# Mutations in an antibody Fv against Cognatishimia acylphosphatase

The target is acylphosphatase from Cognatishimia: MSLSVEARVTGRVQGVAYRNWTRSRARALGLTGWVRNDVSGAVIAHLEGDKKTVHQMVEELWSGPGAASVRDVQHRAISQDHTSTHFEIID

Starting Fv, numbered sequentially along its heavy (H:) and light (L:) chains: VH: QVQLVQSGAEVKKPGSSVKVSCKASGYIFSKGVISWVRQAPGQGLEWMGRISVFMDYGNYAQKFQGRVTITADKSTSTAYMELSSLRSEDTAVYYCARMLFGKTLSRALDYWGQGTTVTVSS VL: QSVLTQPPSASGTPGQRVTISCSGSSSNFGGLYINWYQQLPGTAPKLLIYDNNKRARGVPDRFSGSKSGTSASLAISGLQSEDEADYYCAAWITSLQVYVFGGGIKLTVL

Predicted structure:
């Protein structure tokens, strides 16, 4: 089964290679979507793929790279965005 | 202080169901994961499944797929494990445990309930 | 996927160092993160080591974990009579989304 999730990650998560970590991990898991910095200081990710793999990735967002300090991960189901064929960092 | 407190011992007949509760305190239940593990007399530990309260999603060991249902009630900070179509082989101590995620990669079970003895006999 | 295998028993004498092993039968053992649990008679298991070699809160430093190749080890130095227990290794199998335990090792302190 397929699932699409929007995740909002807060804490010390910008300027610590969090987006690079997210892209690398999502690609390793075979997920599509994107990740970006938000003006609020959060990191926003859209994750699409196999349901259990998406759930694995959302749980891993609590980790991030060693320099990150994640305070919270919020998530919600969203409509599938069939326009993503890879996982990329976007603006 | 994290605590997991389970419901009391149960004696059940074959063919019936049992539902064990696990009340959590000392952490944010809605952002956590609870696993269920059982241990038959004289035997090793056997993982049954988990409920990610954080993701509102559960998954089970293949052996229990179709017989086990693991749920959570955020309003009472309580997880439940229900096992149906009980057999004598289901006689065991049933544990709930908090499963780590995030900074740990291993999904370790860091806090355990006291255990609930379920005896299945005719 | 991988099956975690442990010998059924081990023994040691007080003050000595004992090593308890856990091995995998699959090609993916090297990618697993091994946890170790102690279970004293009549009690719930207790986490000792997670992520191969990290001690859980409150666990004495005489307990240590390591992993190499297809094998993981729990070492107990300065063995004490209260260390007599069953010891389990365990791992999360990401591809299957399941947690697995080894069969357990009964440690006797002579």
């Amino acid at each position: 089964m397929s699932l699409s999730v929007e995740a909002r990650v807060t804490g010390r998560v910008q300027g610590v290679a969090y987006r690079n970590w997210t892209r690398s991990r999502a690609r390793a898991l075979g997920l599509t979507g994107w990740v970006r910095n938000d003006v609020s200081g959060a990191v926003i990710a859209h994750l699409e793929g196999d349901k259990k793999t998406v759930h694995q990735m959302v749980e891993e967002l609590w980790s991030g790279p060693g320099a990150a300090s994640v305070r919270d991960v919020q998530h919600r189901a969203i409509s599938q965005d069939h326009t993503s064929t890879h996982f990329e960092i976007i603006d | 202080q994290v605590q997991l407190v389970q419901s009391g011992a149960e004696v059940k007949k074959p063919g019936s169901s049992v539902k064990v509760s696990c009340k959590a305190s000392g952490y944010i239940f809605s952002k956590g994961v609870i696993s269920w593990v059982r241990q038959a007399p004289g035997q090793g530990l056997e993982w049954m499944g988990r409920i990610s309260v954080f993701m509102d999603y559960g998954n089970y060991a293949q052996k229990f797929q179709g017989r086990v249902t693991i749920t959570a009630d955020k309003s009472t900070s309580t997880a439940y494990m229900e096992l149906s179509s009980l057999r004598s082989e289901d006689t065991a101590v049933y544990y709930c445990a908090r499963m780590l995620f995030g900074k740990t990669l291993s999904r370790a079970l860091d806090y355990w309930g006291q255990g609930t003895t379920v005896t299945v006999s005719s | 996927q991988s099956v975690l295998t442990q010998p059924p028993s081990a023994s040691g004498t007080p003050g000595q160092r004992v090593t308890i092993s856990c091995s995998g039968s699959s090609s993916n053992f090297g990618g697993l993160y091994i946890n170790w649990y102690q279970q004293l008679p009549g009690t719930a298991p207790k986490l000792l080591i997670y992520d191969n070699n990290k001690r859980a809160r409150g666990v004495p430093d005489r307990f240590s974990g390591s992993k190499s190749g297809t094998s993981a080890s729990l070492a107990i130095s300065g063995l004490q009579s209260e260390d007599e227990a069953d010891y389990y290794c365990a791992a999360w199998i990401t591809s299957l989304q399941v947690y697995v335990f080894g069969g357990g090792i009964k440690l006797t302190v002579l």

All structures and binding effects described here are computed predictions, and none has been measured.

Design 1. With H:F54R in CDR-H2 and H:R107T in CDR-H3, the modelled interface deteriorates sharply. In the start, H:F54 lies against target V58, E59, W62, V73 and H75, while H:R107 forms a salt bridge with target E59 and a hydrogen bond with Q56. The variant cannot be placed reliably. Putting a charge into a largely nonpolar patch and removing a salt bridge could each be costly, but their effects are not separated here.

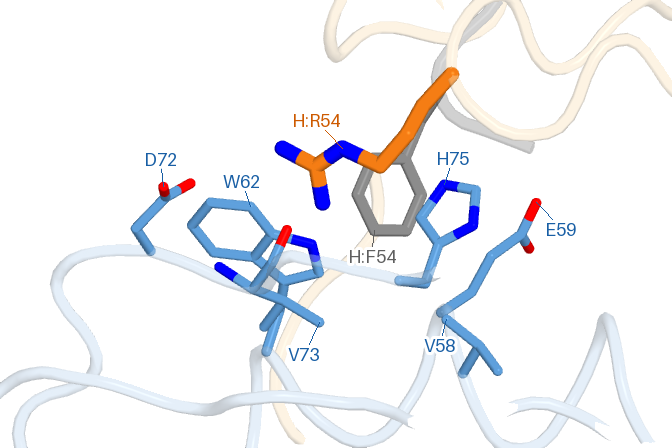
H:F54R, overlaid on the earlier pose, with the old side chain gray, the new one orange and target residues including V58, W62 and H75 blue. The close-ups each come from a single predicted structure, whose polar contacts are dashed; the text goes by what most predictions agree on, which may be fewer bonds.

Design 2. Pairing H:F54S with H:Y57G in CDR-H2 is predicted to be very harmful. The pair removes the ring beside target W62 and the tyrosine resting on K51, K52 and H55 of a target helix. No dependable binding pose emerges, plausibly because serine and glycine are too small to cover either surface.

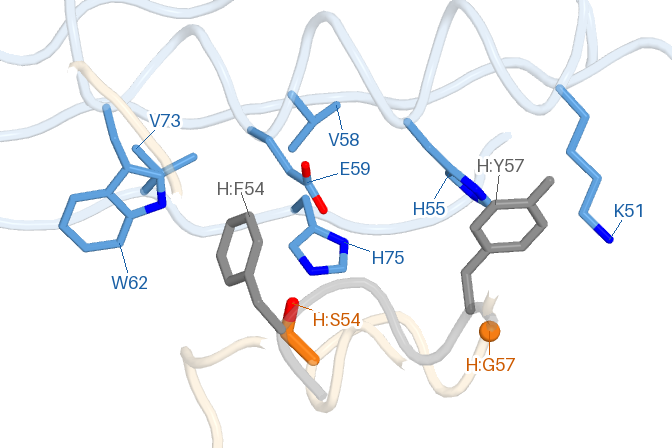
H:F54S and H:Y57G, overlaid on the earlier pose, near target K51, H55, V58 and W62.

Design 3. L:T94I and L:L96Y in CDR-L3 leave the modelled interface essentially unchanged. Isoleucine sits against target Q56 as threonine does, and tyrosine, like leucine, only grazes target K52. The added bulk appears to find nothing more to grip, and the start remains the running best.

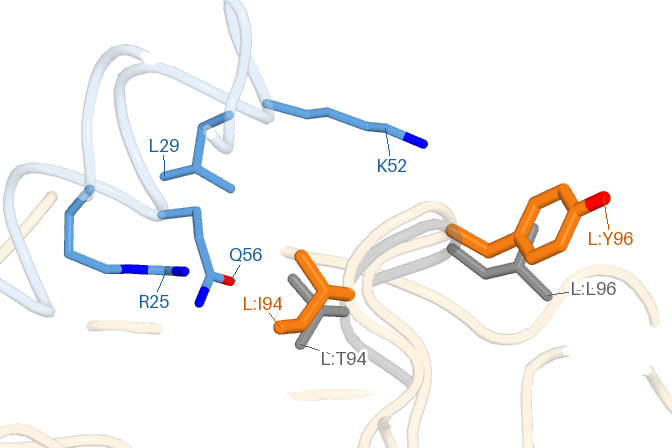
L:T94I and L:L96Y with target R25, L29, K52 and Q56.

Design 4. H:F54H is predicted to be harmful. Whereas phenylalanine spans the target helix and the neighbouring strand, histidine only brushes target W62 and H75. H:K31 also loses its packing against W62, although L:Q97 gains packing against target Q56. A smaller, more polar ring seems a poor match for this patch.

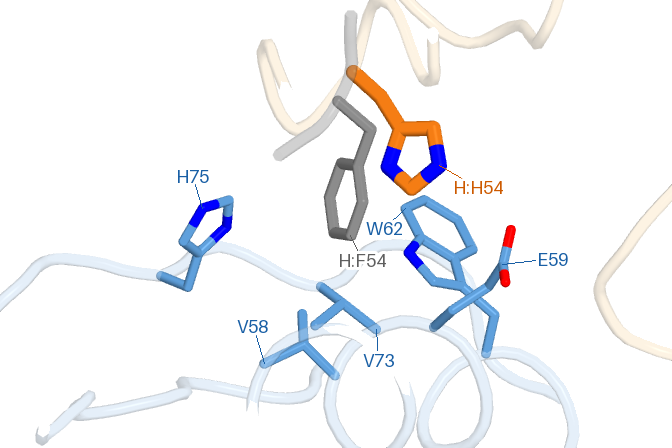
H:F54H with target V58, E59, W62, V73 and H75.

Design 5. With H:F54L, the modelled interface deteriorates. Leucine keeps the contact with target W62 but gives up V58, E59, V73 and H75, including the backbone hydrogen bond to H75. Taken with design 4, this suggests that the site needs the size and flat, nonpolar face of phenylalanine, and that neither hydrophobicity nor a ring is enough alone.

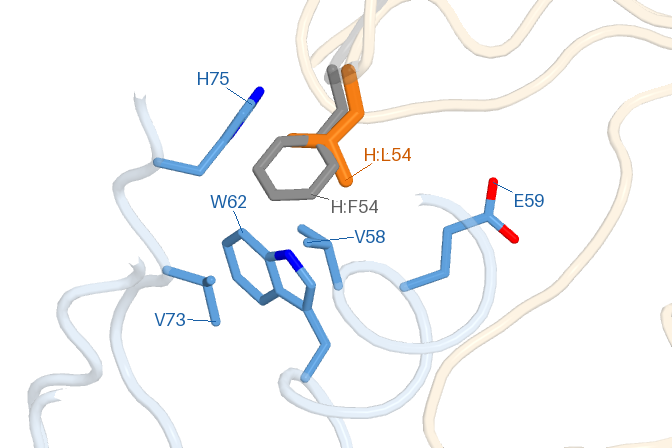
H:F54L with target V58, E59, W62, V73 and H75.

Design 6. The CDR-H3 mutation H:F101E is predicted to be strongly harmful. The original phenylalanine rests on target E59 and W62, and the variant has no trustworthy pose. Glutamate would replace a nonpolar partner for the tryptophan with a negative charge next to E59, a likely source of repulsion.

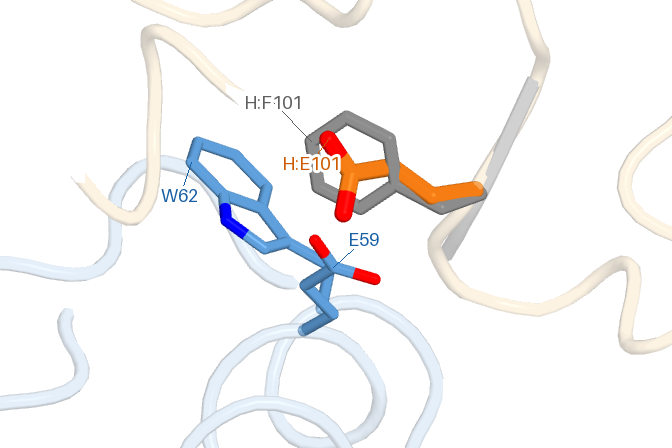
H:F101E, overlaid on the earlier pose, beside target E59 and W62.

Design 7. H:F101R makes the modelled interface deteriorate severely. Arginine could in principle pair with target E59, yet no reliable arrangement replaces the phenylalanine's contacts with E59 and W62. Since both charges fare badly, the position probably calls for nonpolar packing.

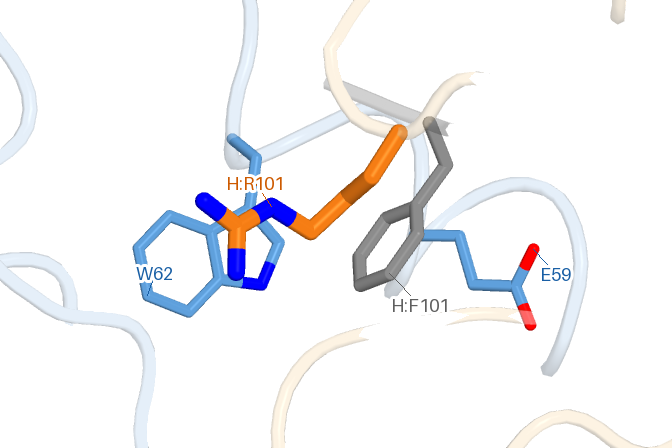
H:F101R beside target E59 and W62.

Design 8. With H:M55L in CDR-H2, the modelled interface improves. Leucine retains the methionine's contacts with H55, V58 and E59 on the target helix, though it does not reach H75 in this model. The contacts alone do not explain the gain; a less flexible hydrophobic side chain may settle against the helix at lower cost. H:M55L is carried forward in the new running best.

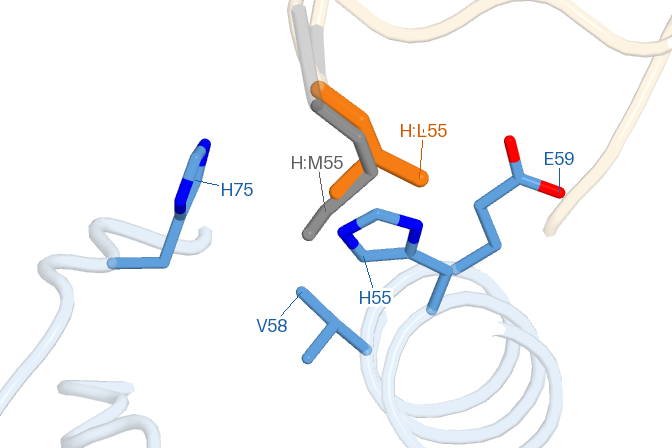
H:M55L with target H55, V58, E59 and H75.

Design 9. L:Q97D in CDR-L3 is predicted to be harmful relative to the running best. Aspartate still lies against target K52, but it forms no salt bridge there and lacks the glutamine's hydrogen bond to target Q56. The bond from L:W92 to Q56 also disappears, while H:K103 picks up a contact with target S63. The longer, neutral amide seems better suited to sustaining the hydrogen bonds around Q56.

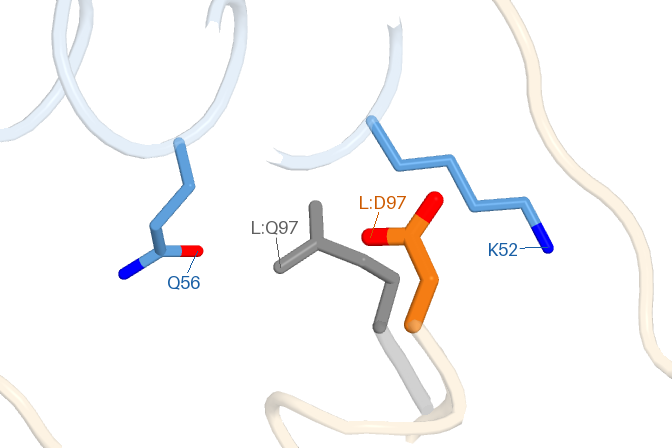
L:Q97D with target K52 and Q56.

Design 10. With H:F101L, the modelled interface improves greatly. Leucine touches target E59 and W62 just as phenylalanine does. Elsewhere, H:K31 gains a hydrogen bond to the backbone of target V73, and the H:K103 backbone gains one to target S63. A smaller side chain that stays nonpolar, unlike glutamate or arginine, may let the surrounding loops seat more closely. H:F101L joins H:M55L in the running best.

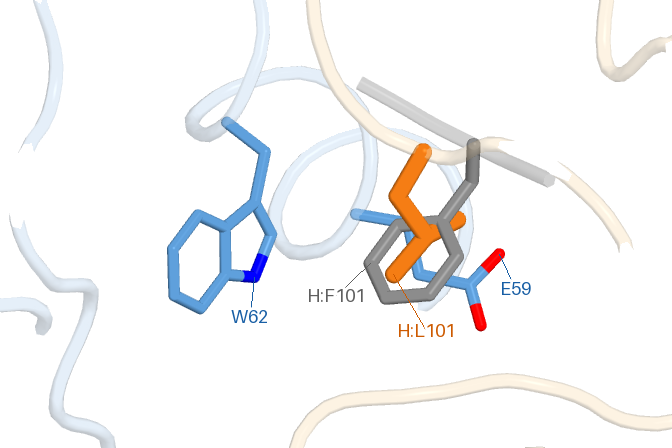
H:F101L beside target E59 and W62.

Design 11. H:G58A in CDR-H2 and H:R107F in CDR-H3 are together predicted to be helpful. Phenylalanine gives up the arginine's salt bridge with target E59 but still lies against that residue, and heavy position 58 has no persistent target contact before or after. The backbone hydrogen bond to target S63 shifts from H:K103 to H:T104. These contacts offer no clear explanation: alanine might stiffen its loop, or the ring might pack better, and neither mutation is tested alone. Both enter the running best.

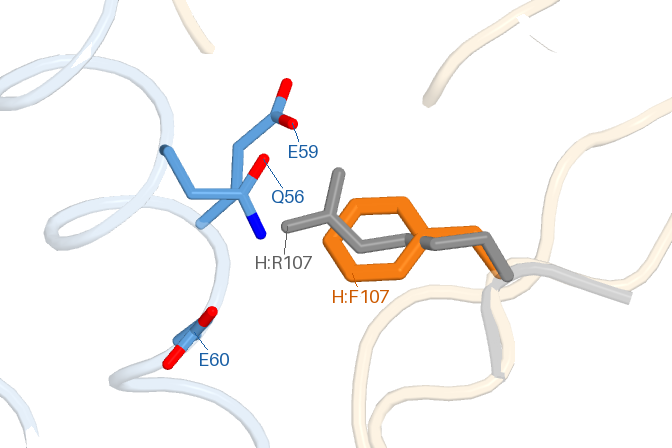
H:R107F with target Q56, E59 and E60.

Design 12. On introducing L:W92S in CDR-L3, the modelled interface deteriorates markedly. Tryptophan donates a hydrogen bond to target Q56, whereas serine makes no lasting contact with the target. H:F54 and H:F107 also lose their packing against target E59, which suggests that the large indole helps to position the heavy-chain loops as well.

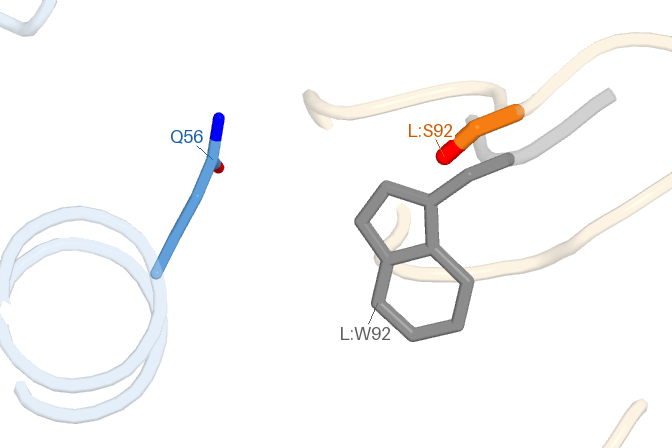
L:W92S beside target Q56.

Design 13. Combining H:K31I in CDR-H1 with L:W92Q is predicted to be highly harmful. In the running best, H:K31 lies against target W62 and forms a salt bridge with D72, while L:W92 bonds to target Q56. The variant's placement is too uncertain to assign contacts. Isoleucine cannot supply the charge and glutamine lacks the indole's bulk, so either mutation or both may be responsible.

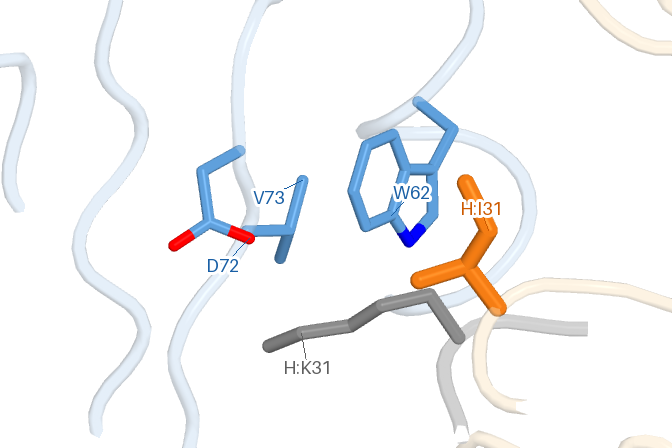
H:K31I with target W62, D72 and V73.

Design 14. The modelled interface deteriorates with H:R50Y in CDR-H2. The salt bridge to target E59 is lost, and tyrosine finds no stable contact in its place. H:F54 also parts from E59, and H:L101 from target W62. H:N59 gains packing and a hydrogen bond with target K52, and the backbone bond to target S63 moves from H:T104 to H:G102, but these changes do not compensate. With H:R107 already replaced, E59 is left without a positive partner on the binder, which may account for the decline.

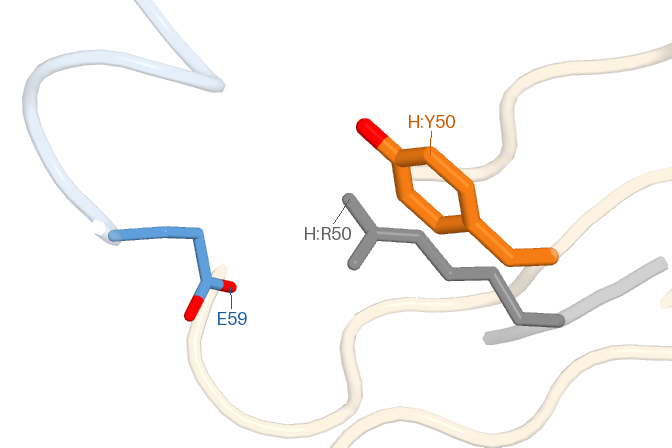
H:R50Y beside target E59.

Design 15. H:K31V in CDR-H1 together with H:T104H in CDR-H3 is predicted to be very harmful. Beforehand, the lysine engages target W62 and D72 and the threonine backbone bonds to target S63; afterwards, no credible pose is found. A backbone bond need not depend on its side chain, so losing the lysine is a plausible cause, as in design 13. Neither design isolates that loss, however, and histidine could also disturb the loop.

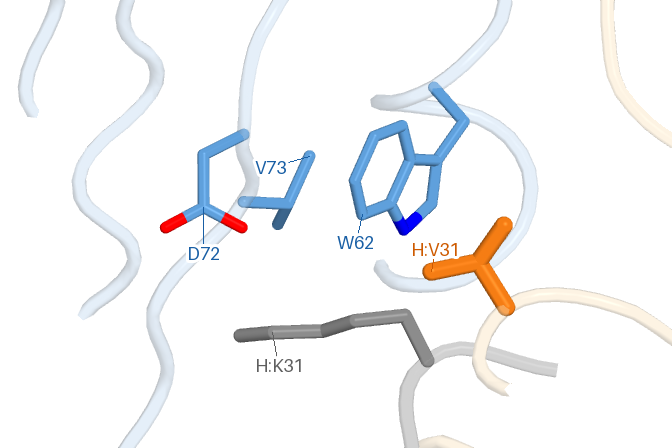
H:K31V with target W62, D72 and V73.

The best design overall is design 11, which carries H:M55L, H:G58A, H:F101L and H:R107F: VH: QVQLVQSGAEVKKPGSSVKVSCKASGYIFSKGVISWVRQAPGQGLEWMGRISVFLDYANYAQKFQGRVTITADKSTSTAYMELSSLRSEDTAVYYCARMLLGKTLSFALDYWGQGTTVTVSS VL: QSVLTQPPSASGTPGQRVTISCSGSSSNFGGLYINWYQQLPGTAPKLLIYDNNKRARGVPDRFSGSKSGTSASLAISGLQSEDEADYYCAAWITSLQVYVFGGGIKLTVL

Its modelled interface is greatly improved over the start and is predicted with confidence.

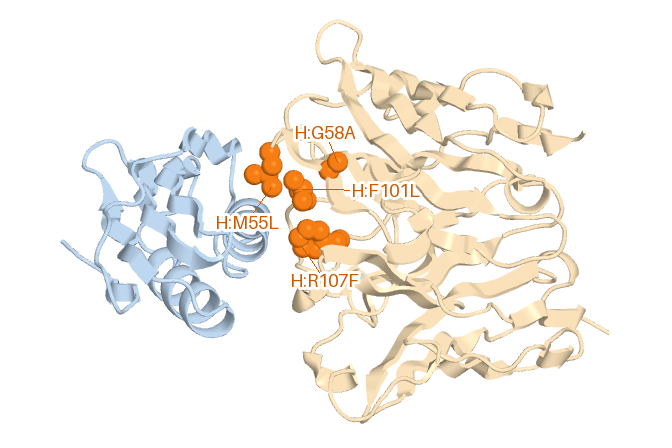
The final complex, with the target pale blue, the binder pale orange and side chains that differ from the start shown as orange spheres.

The predictions favor a binder that covers the target's helical face at H55, V58, E59 and W62, and the adjoining strand at V73 and H75, with well-fitted nonpolar side chains. The preferred shape depends on the position: phenylalanine outperforms leucine and histidine at heavy position 54, whereas leucine outperforms methionine at 55 and phenylalanine at 101. In the final model, H:Y57 extends this cover to target K51 and H55, H:L105 reaches target R25 and E60, and H:F107 rests on E59.

Around this core, the favored designs keep specific polar partners. Target E59 takes a salt bridge from H:R50 and a hydrogen bond from H:S52, while the further bridge from H:R107 appears dispensable, at least alongside H:G58A. Target Q56 bonds with L:W92 and L:Q97, and target D72 pairs with H:K31, although support for keeping that lysine comes only from paired mutations. The predictions argue against a charge at heavy position 101, a smaller or more polar replacement for H:F54, loss of H:R50, and shortening of L:W92 or L:Q97. Extra bulk at light positions 94 and 96 brings no predicted benefit.